# A minibinder against a PglD N-terminal domain-containing protein

The starting design is a 65-residue minibinder that lays its strands across loops and helices of its target, a PglD N-terminal domain-containing protein from Actinomycetes.

Target sequence: MDALVIVGAGGHGRELLEVVEAVNEVEPTYDILGVLDDGEPDLDLLATYGVRHLGPVSLLADLDARYVLGIGSPYARRAIDRAATGWGRVPVTLVHPAAMVGRRVTLGPGSVVCGFASITSNVLTGRHAHVNVAATVGHDCRLGDYTTLAPGARISGAATIGDGATVGSGAVVRQGLTVGAGAVVGAGAVVIRELPAEVVAVGVPAHHRPPVPQLGWY

Starting design: SKITKTTDEYLFAGTENIMTPFRDEDGNVILQIEYDGYDNAEYTIEFTWDENGKLADEEARVRSR

Predicted complex (target, then binder):
């Protein structure tokens, strides 16, 4: 069995613990050493998952284990992935047994596919792409590095989701569109036009405006 | 100067944390704090930029409650 640590002891980290448990129930695969977090997580709650808080995230440099990022923030995922990679650590790609992942799908290292998610055909994801519960990804999509599809997000065919972009819960991206790097699609929004980098788009149909104040991301 | 980025639309964007960037005098983001739905600083990301305006380093802290 592969030694594994979960980075992040919050809600998303516990969701990944559920995924690991489901994987191990089908066939023992991962030996969870514990969780890493820089704060003071709820230790009694973690105990109900049979895991302990091992220490701060930087402890990963000293653990002979693979990792997965239970972290909702694309910025935090990128920063921690780069640090872990510099320490010579290798992520796992984690797929819930109830997810539907087509045979012509390539998941980048560290990607996570949660239960009831569906990724159909000829799809590529970058590193640490997170496809959350019940999200769907149509044919020929490209997801960049550190992308986030929130629960129930609907990505239509041939769409491109740029690095670090987030598609909110229940949002829809129309066929063939590009959501720019670092863009945020609000919950329930319906995107029917290209979205530039670093915008926030909300509503039905979705509209975006320049950040106020400017983020300076790019 | 410090910049707080908030709109009513961002506050209801689903499961995303609220992102608050802080900038230096050149407009580069040097610190980003991402708050959860209980106003805790769940993620803190520090950015270092080189003289050419390219990202030279980034460091994150994860503080779950």
């Amino acid at each position: 069995m592969d030694a594994l640590v979960i980075v992040g002891a919050g809600g998303h980290g516990r969701e990944l613990l559920e995924v690991v448990e489901a994987v191990n129930e089908v066939e023992p695969t991962y030996d969870i050493l514990g969780v890493l977090d820089d704060g003071e997580p709820d230790l009694d709650l973690l105990a109900t998952y049979g895991v302990r808080h091992l220490g701060p995230v930087s402890l990963l440099a000293d653990l002979d284990a693979r990792y997965v990022l239970g972290i909702g923030s694309p910025y935090a995922r990128r920063a921690i992935d780069r640090a872990a990679t510099g320490w010579g650590r290798v992520p796992v790609t984690l797929v819930h047994p109830a997810a539907m992942v087509g045979r012509r799908v390539t998941l980048g290292p560290g990607s996570v596919v949660c239960g009831f998610a569906s990724i159909t055909s000829n799809v590529l994801t970058g590193r640490h792409a997170h496809v959350n519960v019940a999200a769907t990804v149509g044919h020929d999509c490209r997801l960049g590095d550190y992308t986030t599809l929130a629960p129930g997000a609907r990505i239509s065919g041939a769409a491109t989701i740029g690095d670090g972009a987030t598609v909110g819960s229940g949002a829809v991206v129309r066929q063939g569109l590009t959501v720019g790097a670092g863009a945020v699609v609000g919950a329930g929004a319906v995107v029917i036009r290209e979205l530039p980098a670093e915008v926030v788009a909300v509503g039905v149909p979705a509209h975006h405006r320049p950040p106020v104040p400017q983020l300076g991301w790019y | 100067s410090k910049i707080t980025k908030t709109t009513d639309e961002y506050l209801f964007a689903g499961t995303e944390n609220i992102m608050t960037p802080f900038r230096d005098e050149d407009g580069n983001v040097i610190l980003q704090i991402e708050y959860d739905g209980y106003d805790n600083a769940e993620y803190t990301i520090e950015f270092t930029w080189d003289e050419n305006g390219k990202l030279a380093d980034e460091e994150a802290r994860v503080r779950s409650r």

The binder's fifth strand runs along target residues Asp37 to Gly39, and its Glu58 forms salt bridges with the target's Arg78 and Arg82. Tyr43, on the fourth strand, rests against target Ile71, Ser73 and Ala76, while binder residues Met19 and Ile45 meet target Tyr75.

All structures and outcomes here are computed, and none has been tested by experiment. Each candidate makes one replacement in the working design, the best binder so far, and is compared with it.

## The second strand and the loop before the fifth

With lysine in place of Pro21, the binder is expected to bind more tightly. The proline, on the second strand, has no steady partner, whereas lysine forms a salt bridge with target Glu198. The binder also shifts: its Phe12 meets target Gly168 and its Trp49 meets target Tyr218, while its Val29 leaves target Leu215. The charge pair probably helps, as may removing proline from a strand. Lys21 joins the working design.

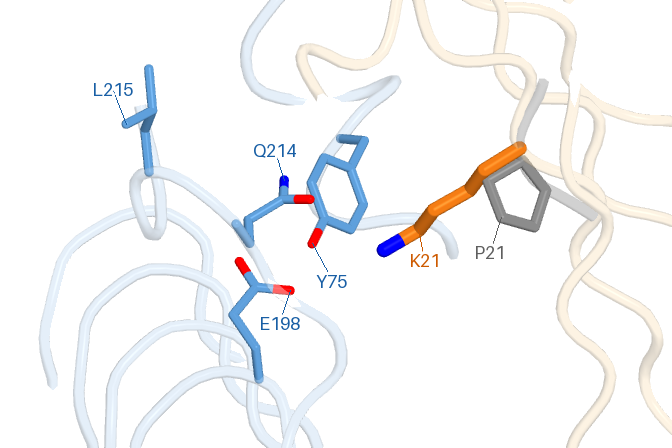
Lysine (orange) in place of Pro21 (gray), with target Tyr75, Glu198, Gln214 and Leu215 in blue. The close-ups each come from a single predicted structure, whose polar contacts are dashed; the discussion ignores those that don't recur across predictions.

The complex with aspartate in place of Leu55 is predicted to hold together less tightly. This loop leucine only grazes target Arg78, Arg82 and Tyr218, and aspartate retains just the brush with Tyr218. Elsewhere, binder Tyr10 loses target Val200. Such faint contacts explain little, though aspartate's short polar side chain may suit the loop poorly. Leu55 stays.

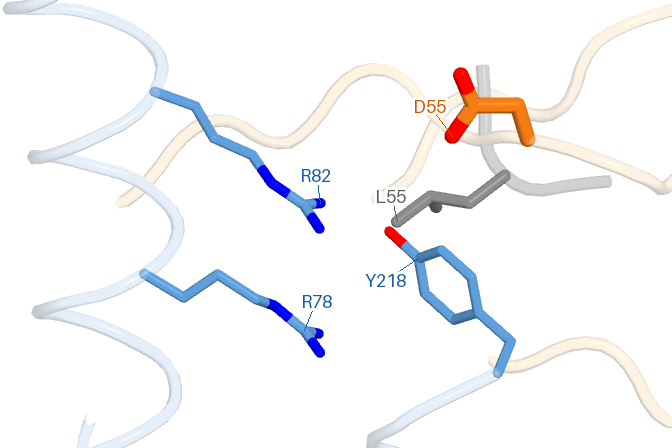
Aspartate in place of Leu55, with target Arg78, Arg82 and Tyr218.

As a result of putting methionine in place of Gly53, predicted affinity neither rises nor falls. Neither residue makes lasting contact with the target from this loop position, so the added hydrophobic bulk apparently finds nothing to cover. Gly53 stays.

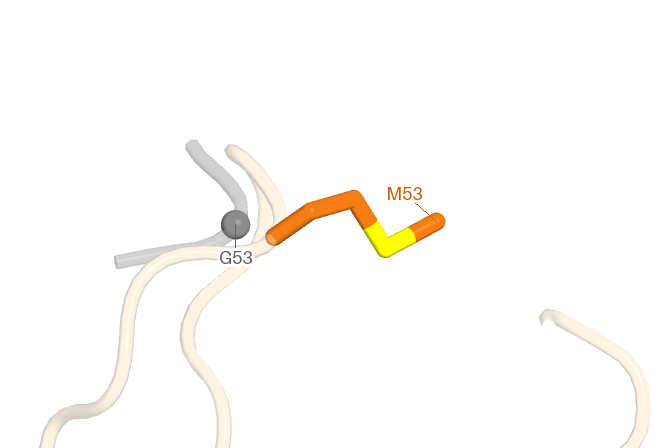
Methionine in place of Gly53, with no target residue near enough to draw.

Judged against the working design, the candidate with glutamate in place of Leu55 has a modelled hold that is neither firmer nor looser. Of leucine's light contacts, glutamate keeps only target Tyr218. Binder Arg23 gains target Gln214 and binder Tyr38 gains target Glu15, while binder Glu58 no longer lies against target Arg82. Since glutamate is tolerated, charge alone is unlikely to explain the aspartate result. Leucine is retained.

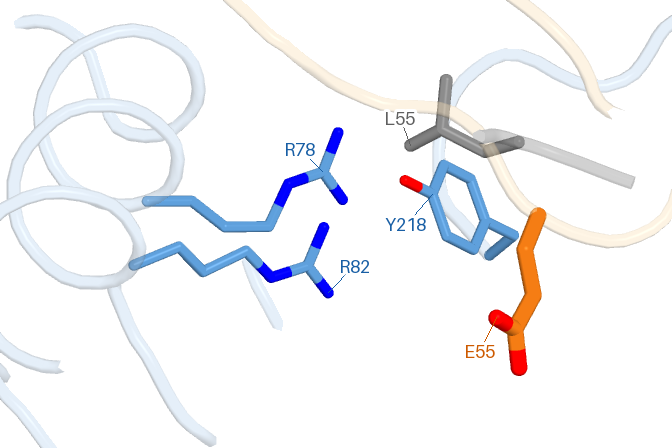
Glutamate in place of Leu55, with target Arg78, Arg82 and Tyr218.

## The first three strands

Here arginine in place of Met19 raises predicted binding. Both side chains reach from the second strand to lie against target Tyr75. Elsewhere, binder Tyr38 engages target Glu15 and Pro151, while binder Phe12 and Val62 lose target Gly168 and Val57, respectively. Arginine may preserve methionine's packing while bringing positive charge toward target Glu198, although no salt bridge appears. Arg19 is carried forward.

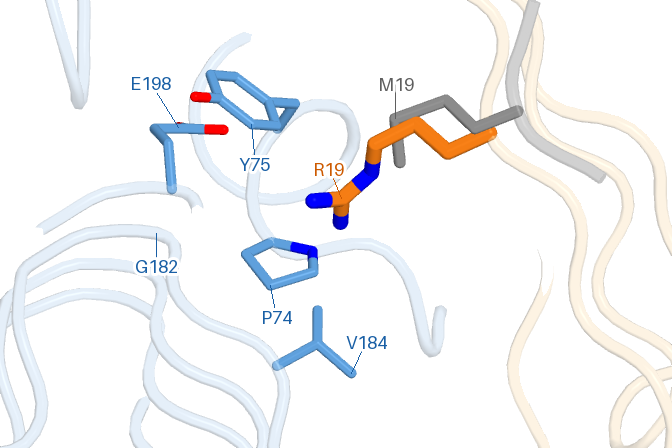
Arginine in place of Met19, with target Pro74, Tyr75, Gly182, Val184 and Glu198.

With arginine in place of Glu9, the binder is expected to bind more tightly. The glutamate, on the first strand, has no stable contact, and arginine merely skims target Val200. Binder Val62 also regains target Val57. These small changes do not clearly account for the gain, which may reflect a longer-range effect of reversing the charge. Arg9 joins Arg19 and Lys21 in the working design.

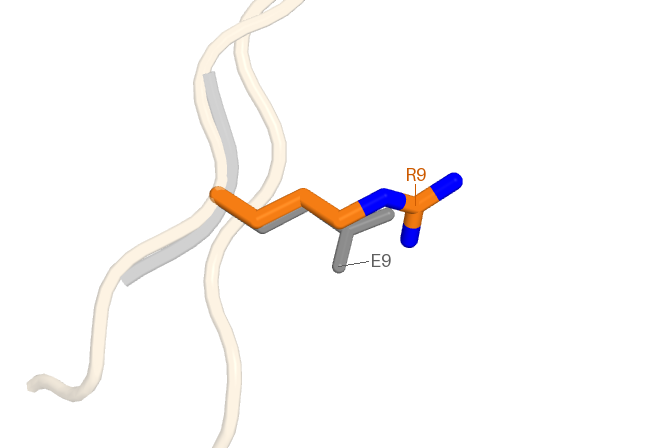
Arginine in place of Glu9, with no target residue near enough to draw.

The complex with phenylalanine in place of Tyr10 is predicted to be as tight as that of the working design. Either ring sits against target Val184, which suggests that this first-strand contact needs no hydroxyl group. Tyr10 stays.

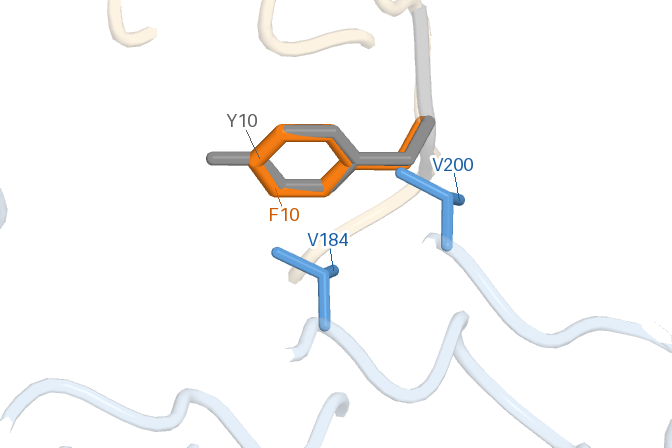
Phenylalanine in place of Tyr10, with target Val184 and Val200.

As a result of putting valine in place of Lys21, computed affinity decreases. The salt bridge to target Glu198 disappears, valine finds no steady partner, and binder Arg19 loses target Tyr75. Valine generally suits strands, so lysine's advantage probably goes beyond replacing proline and draws on its reach and charge. Lys21 is kept.

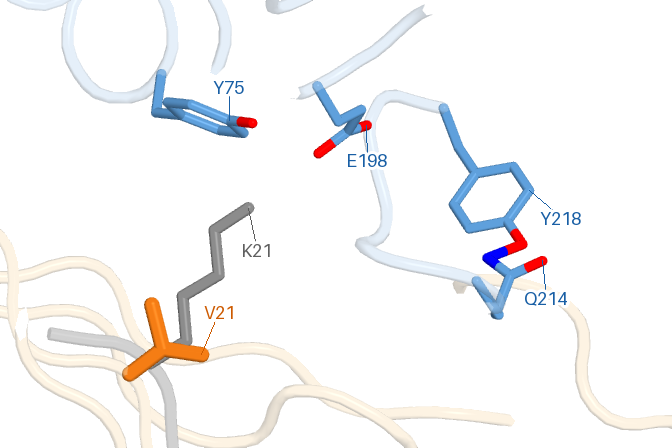
Valine in place of Lys21, with target Tyr75, Glu198, Gln214 and Tyr218.

Judged against the working design, the candidate with histidine in place of Glu34 has much the same predicted hold. On the third strand, glutamate's hydrogen bond to target Ser73 gives way to simple packing with that serine. Binder Ile45 gains target Ala76, and target Tyr75 trades binder Arg19 for binder Phe47. The gains and losses may cancel, and Glu34 remains.

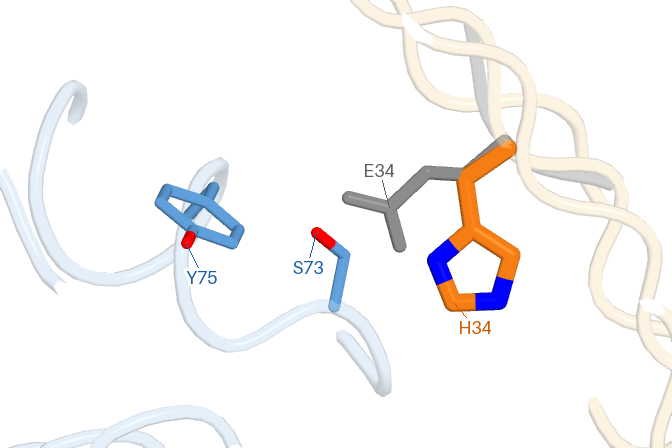
Histidine in place of Glu34, with target Ser73 and Tyr75.

Here tryptophan in place of Lys21 lowers predicted binding. The large ring settles against target Val212 and Pro213 but gives up the salt bridge to Glu198. Other contacts rearrange: binder Arg9 gains a backbone hydrogen bond to target Arg209, for example, while binder Val29 and Phe47 leave target Tyr218. As with proline and valine, the missing charge pair is a likely handicap, and lysine stays.

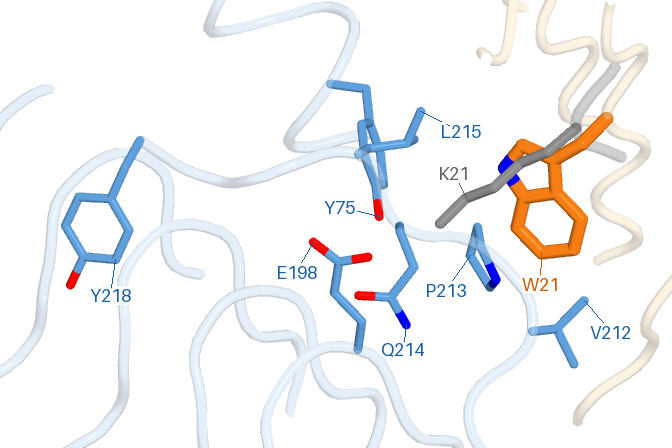
Tryptophan in place of Lys21, with target residues including Glu198, Val212, Pro213 and Tyr218.

## Backbone pairing and aromatic packing along the strands

With tyrosine in place of Arg63, the binder is expected to bind just as tightly. Both residues lie along target Asp38 and Gly39, and the neighbouring binder Ser64 adds a hydrogen bond to the backbone of target Ala9. Despite the nearby aspartate, positive charge seems dispensable at this fifth-strand position. Arg63 stays.

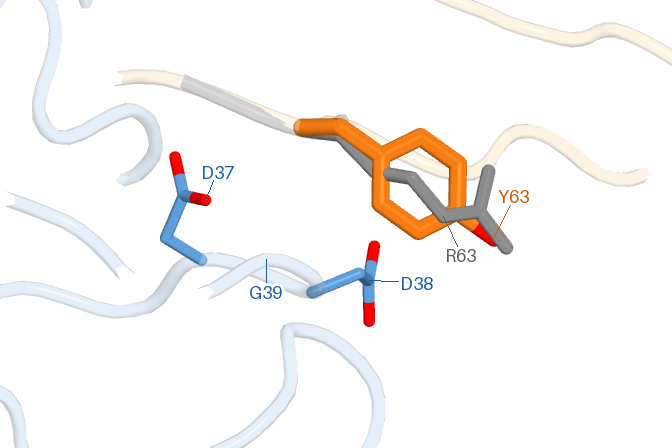
Tyrosine in place of Arg63, with target Asp37, Asp38 and Gly39.

The complex with tyrosine in place of Phe47 is modelled as about equally tight. Either ring extends from the fourth strand to target Tyr218, and the added hydroxyl makes no new bond to the target. Phe47 is retained.

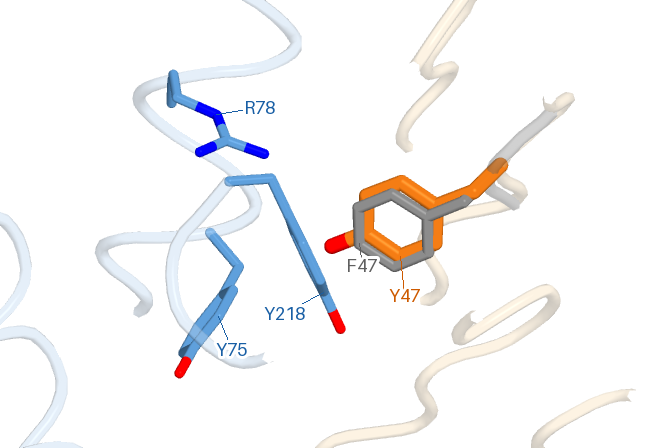
Tyrosine in place of Phe47, with target Tyr75, Arg78 and Tyr218.

With aspartate put in place of Leu11, computed affinity holds. This first-strand residue hydrogen bonds to target Ala187, backbone to backbone. Aspartate preserves the bond and adds some packing with the alanine. A contact made through the main chain can plausibly survive even this large change in side-chain chemistry. Leu11 stays.

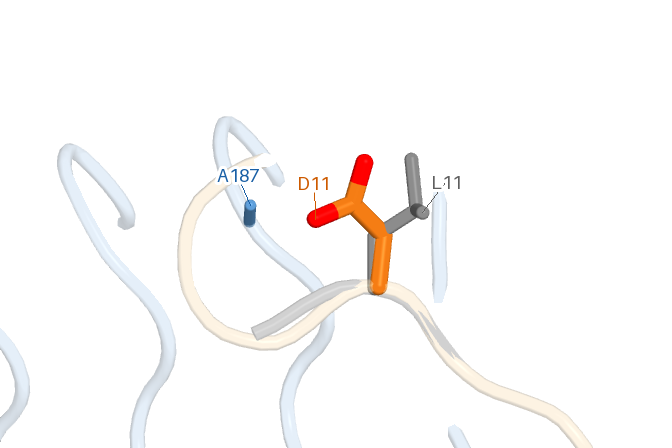
Aspartate in place of Leu11, with target Ala187.

## The loops and the third strand

Judged against the working design, the candidate with proline in place of Tyr38 has a looser predicted hold. The loop tyrosine hydrogen bonds to target Glu15 and rests against both Glu15 and Pro151, whereas proline makes no lasting contact. The adjacent binder Asp39 gains packing with target Gly11 but loses its hydrogen bond to the backbone of target Gly72. Losing the ring and hydroxyl probably matters, and proline may also constrain the loop. Tyr38 is kept.

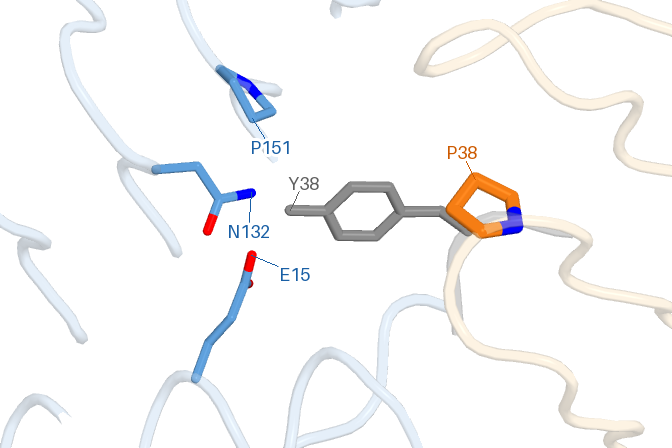
Proline in place of Tyr38, with target Glu15, Asn132 and Pro151.

Here glutamate in place of Leu55, now in a design carrying Arg9 and Arg19, keeps predicted binding steady. Leucine's glancing contacts vanish, and binder Glu58 again loses its packing with target Arg82. Binder Lys21 meanwhile gains hydrogen bonds to target Tyr75 and the backbone of target Tyr218, which may compensate. Leu55 remains.

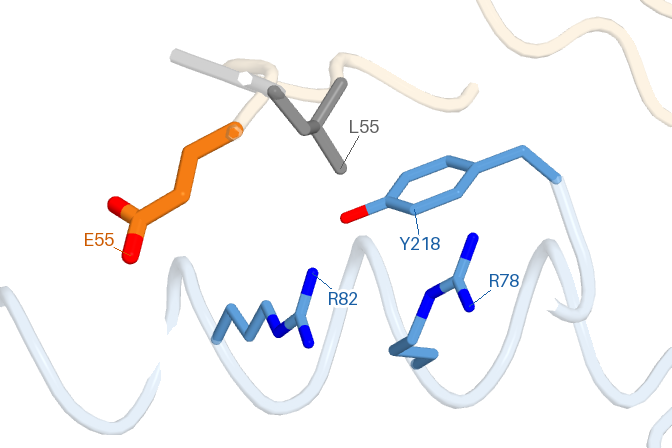
Glutamate in place of Leu55, with target Arg78, Arg82 and Tyr218.

With leucine in place of Gln32, the binder is expected to bind just as tightly. Both side chains meet target Tyr75 from the third strand, so this contact apparently does not depend on the amide. New contacts from binder Lys21 to Tyr75 and from binder Ile45 to target Ala76 bring no clear benefit. Gln32 stays.

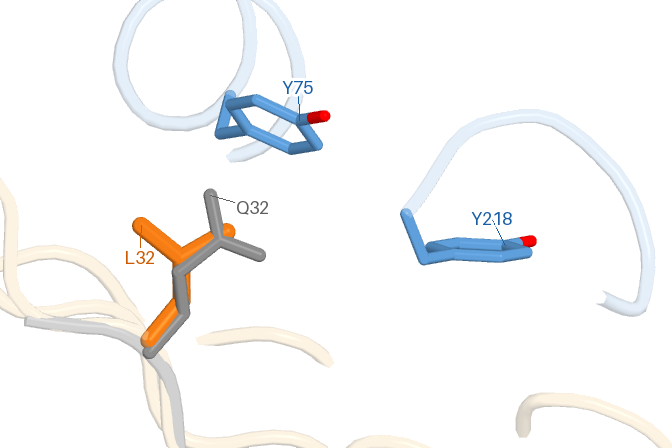
Leucine in place of Gln32, with target Tyr75 and Tyr218.

## The whole interface

The best design has arginine in place of Glu9, arginine in place of Met19 and lysine in place of Pro21. It is predicted to bind far better than the starting design, and its interface is modelled with confidence.

Final design: SKITKTTDRYLFAGTENIRTKFRDEDGNVILQIEYDGYDNAEYTIEFTWDENGKLADEEARVRSR

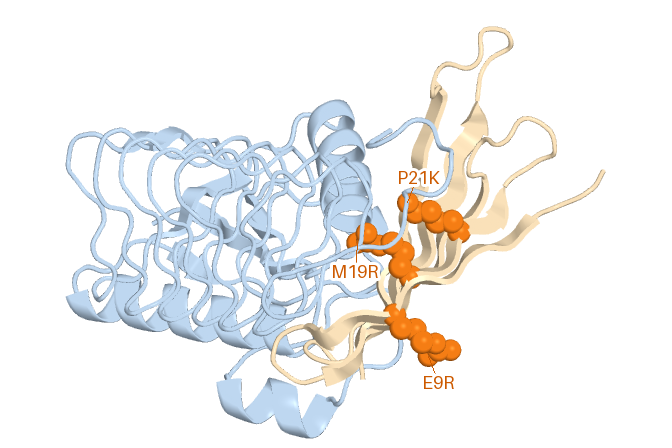
The final complex, with the target in pale blue, the binder in pale orange and the side chains of binder Arg9, Arg19 and Lys21 as orange spheres.

The predictions favor long, positively charged side chains at binder positions 9, 19 and 21. The clearest case is Lys21, which pairs with target Glu198 and outperforms proline, valine and tryptophan. The reasons for the two arginines are less certain. The predictions also favor keeping binder Tyr38 against target Glu15 and Pro151.

Other contacts persist from the start, though no replacement tests them. Binder Val62 and Ser64 hydrogen bond to the target's Asp37 to Gly39 stretch, aromatic Tyr43 covers target Ile71, Ser73 and Ala76, and acidic Glu58 pairs with target Arg78 and Arg82.

Binder positions 10 and 47 accept either phenylalanine or tyrosine, and positions 11, 32, 34, 53 and 63 each tolerate the alternative tried, without predicted gain. The choices to avoid, on these predictions, are proline at 38, aspartate at 55 (although glutamate is tolerated), and any trade of the salt bridge at 21 for hydrophobic bulk.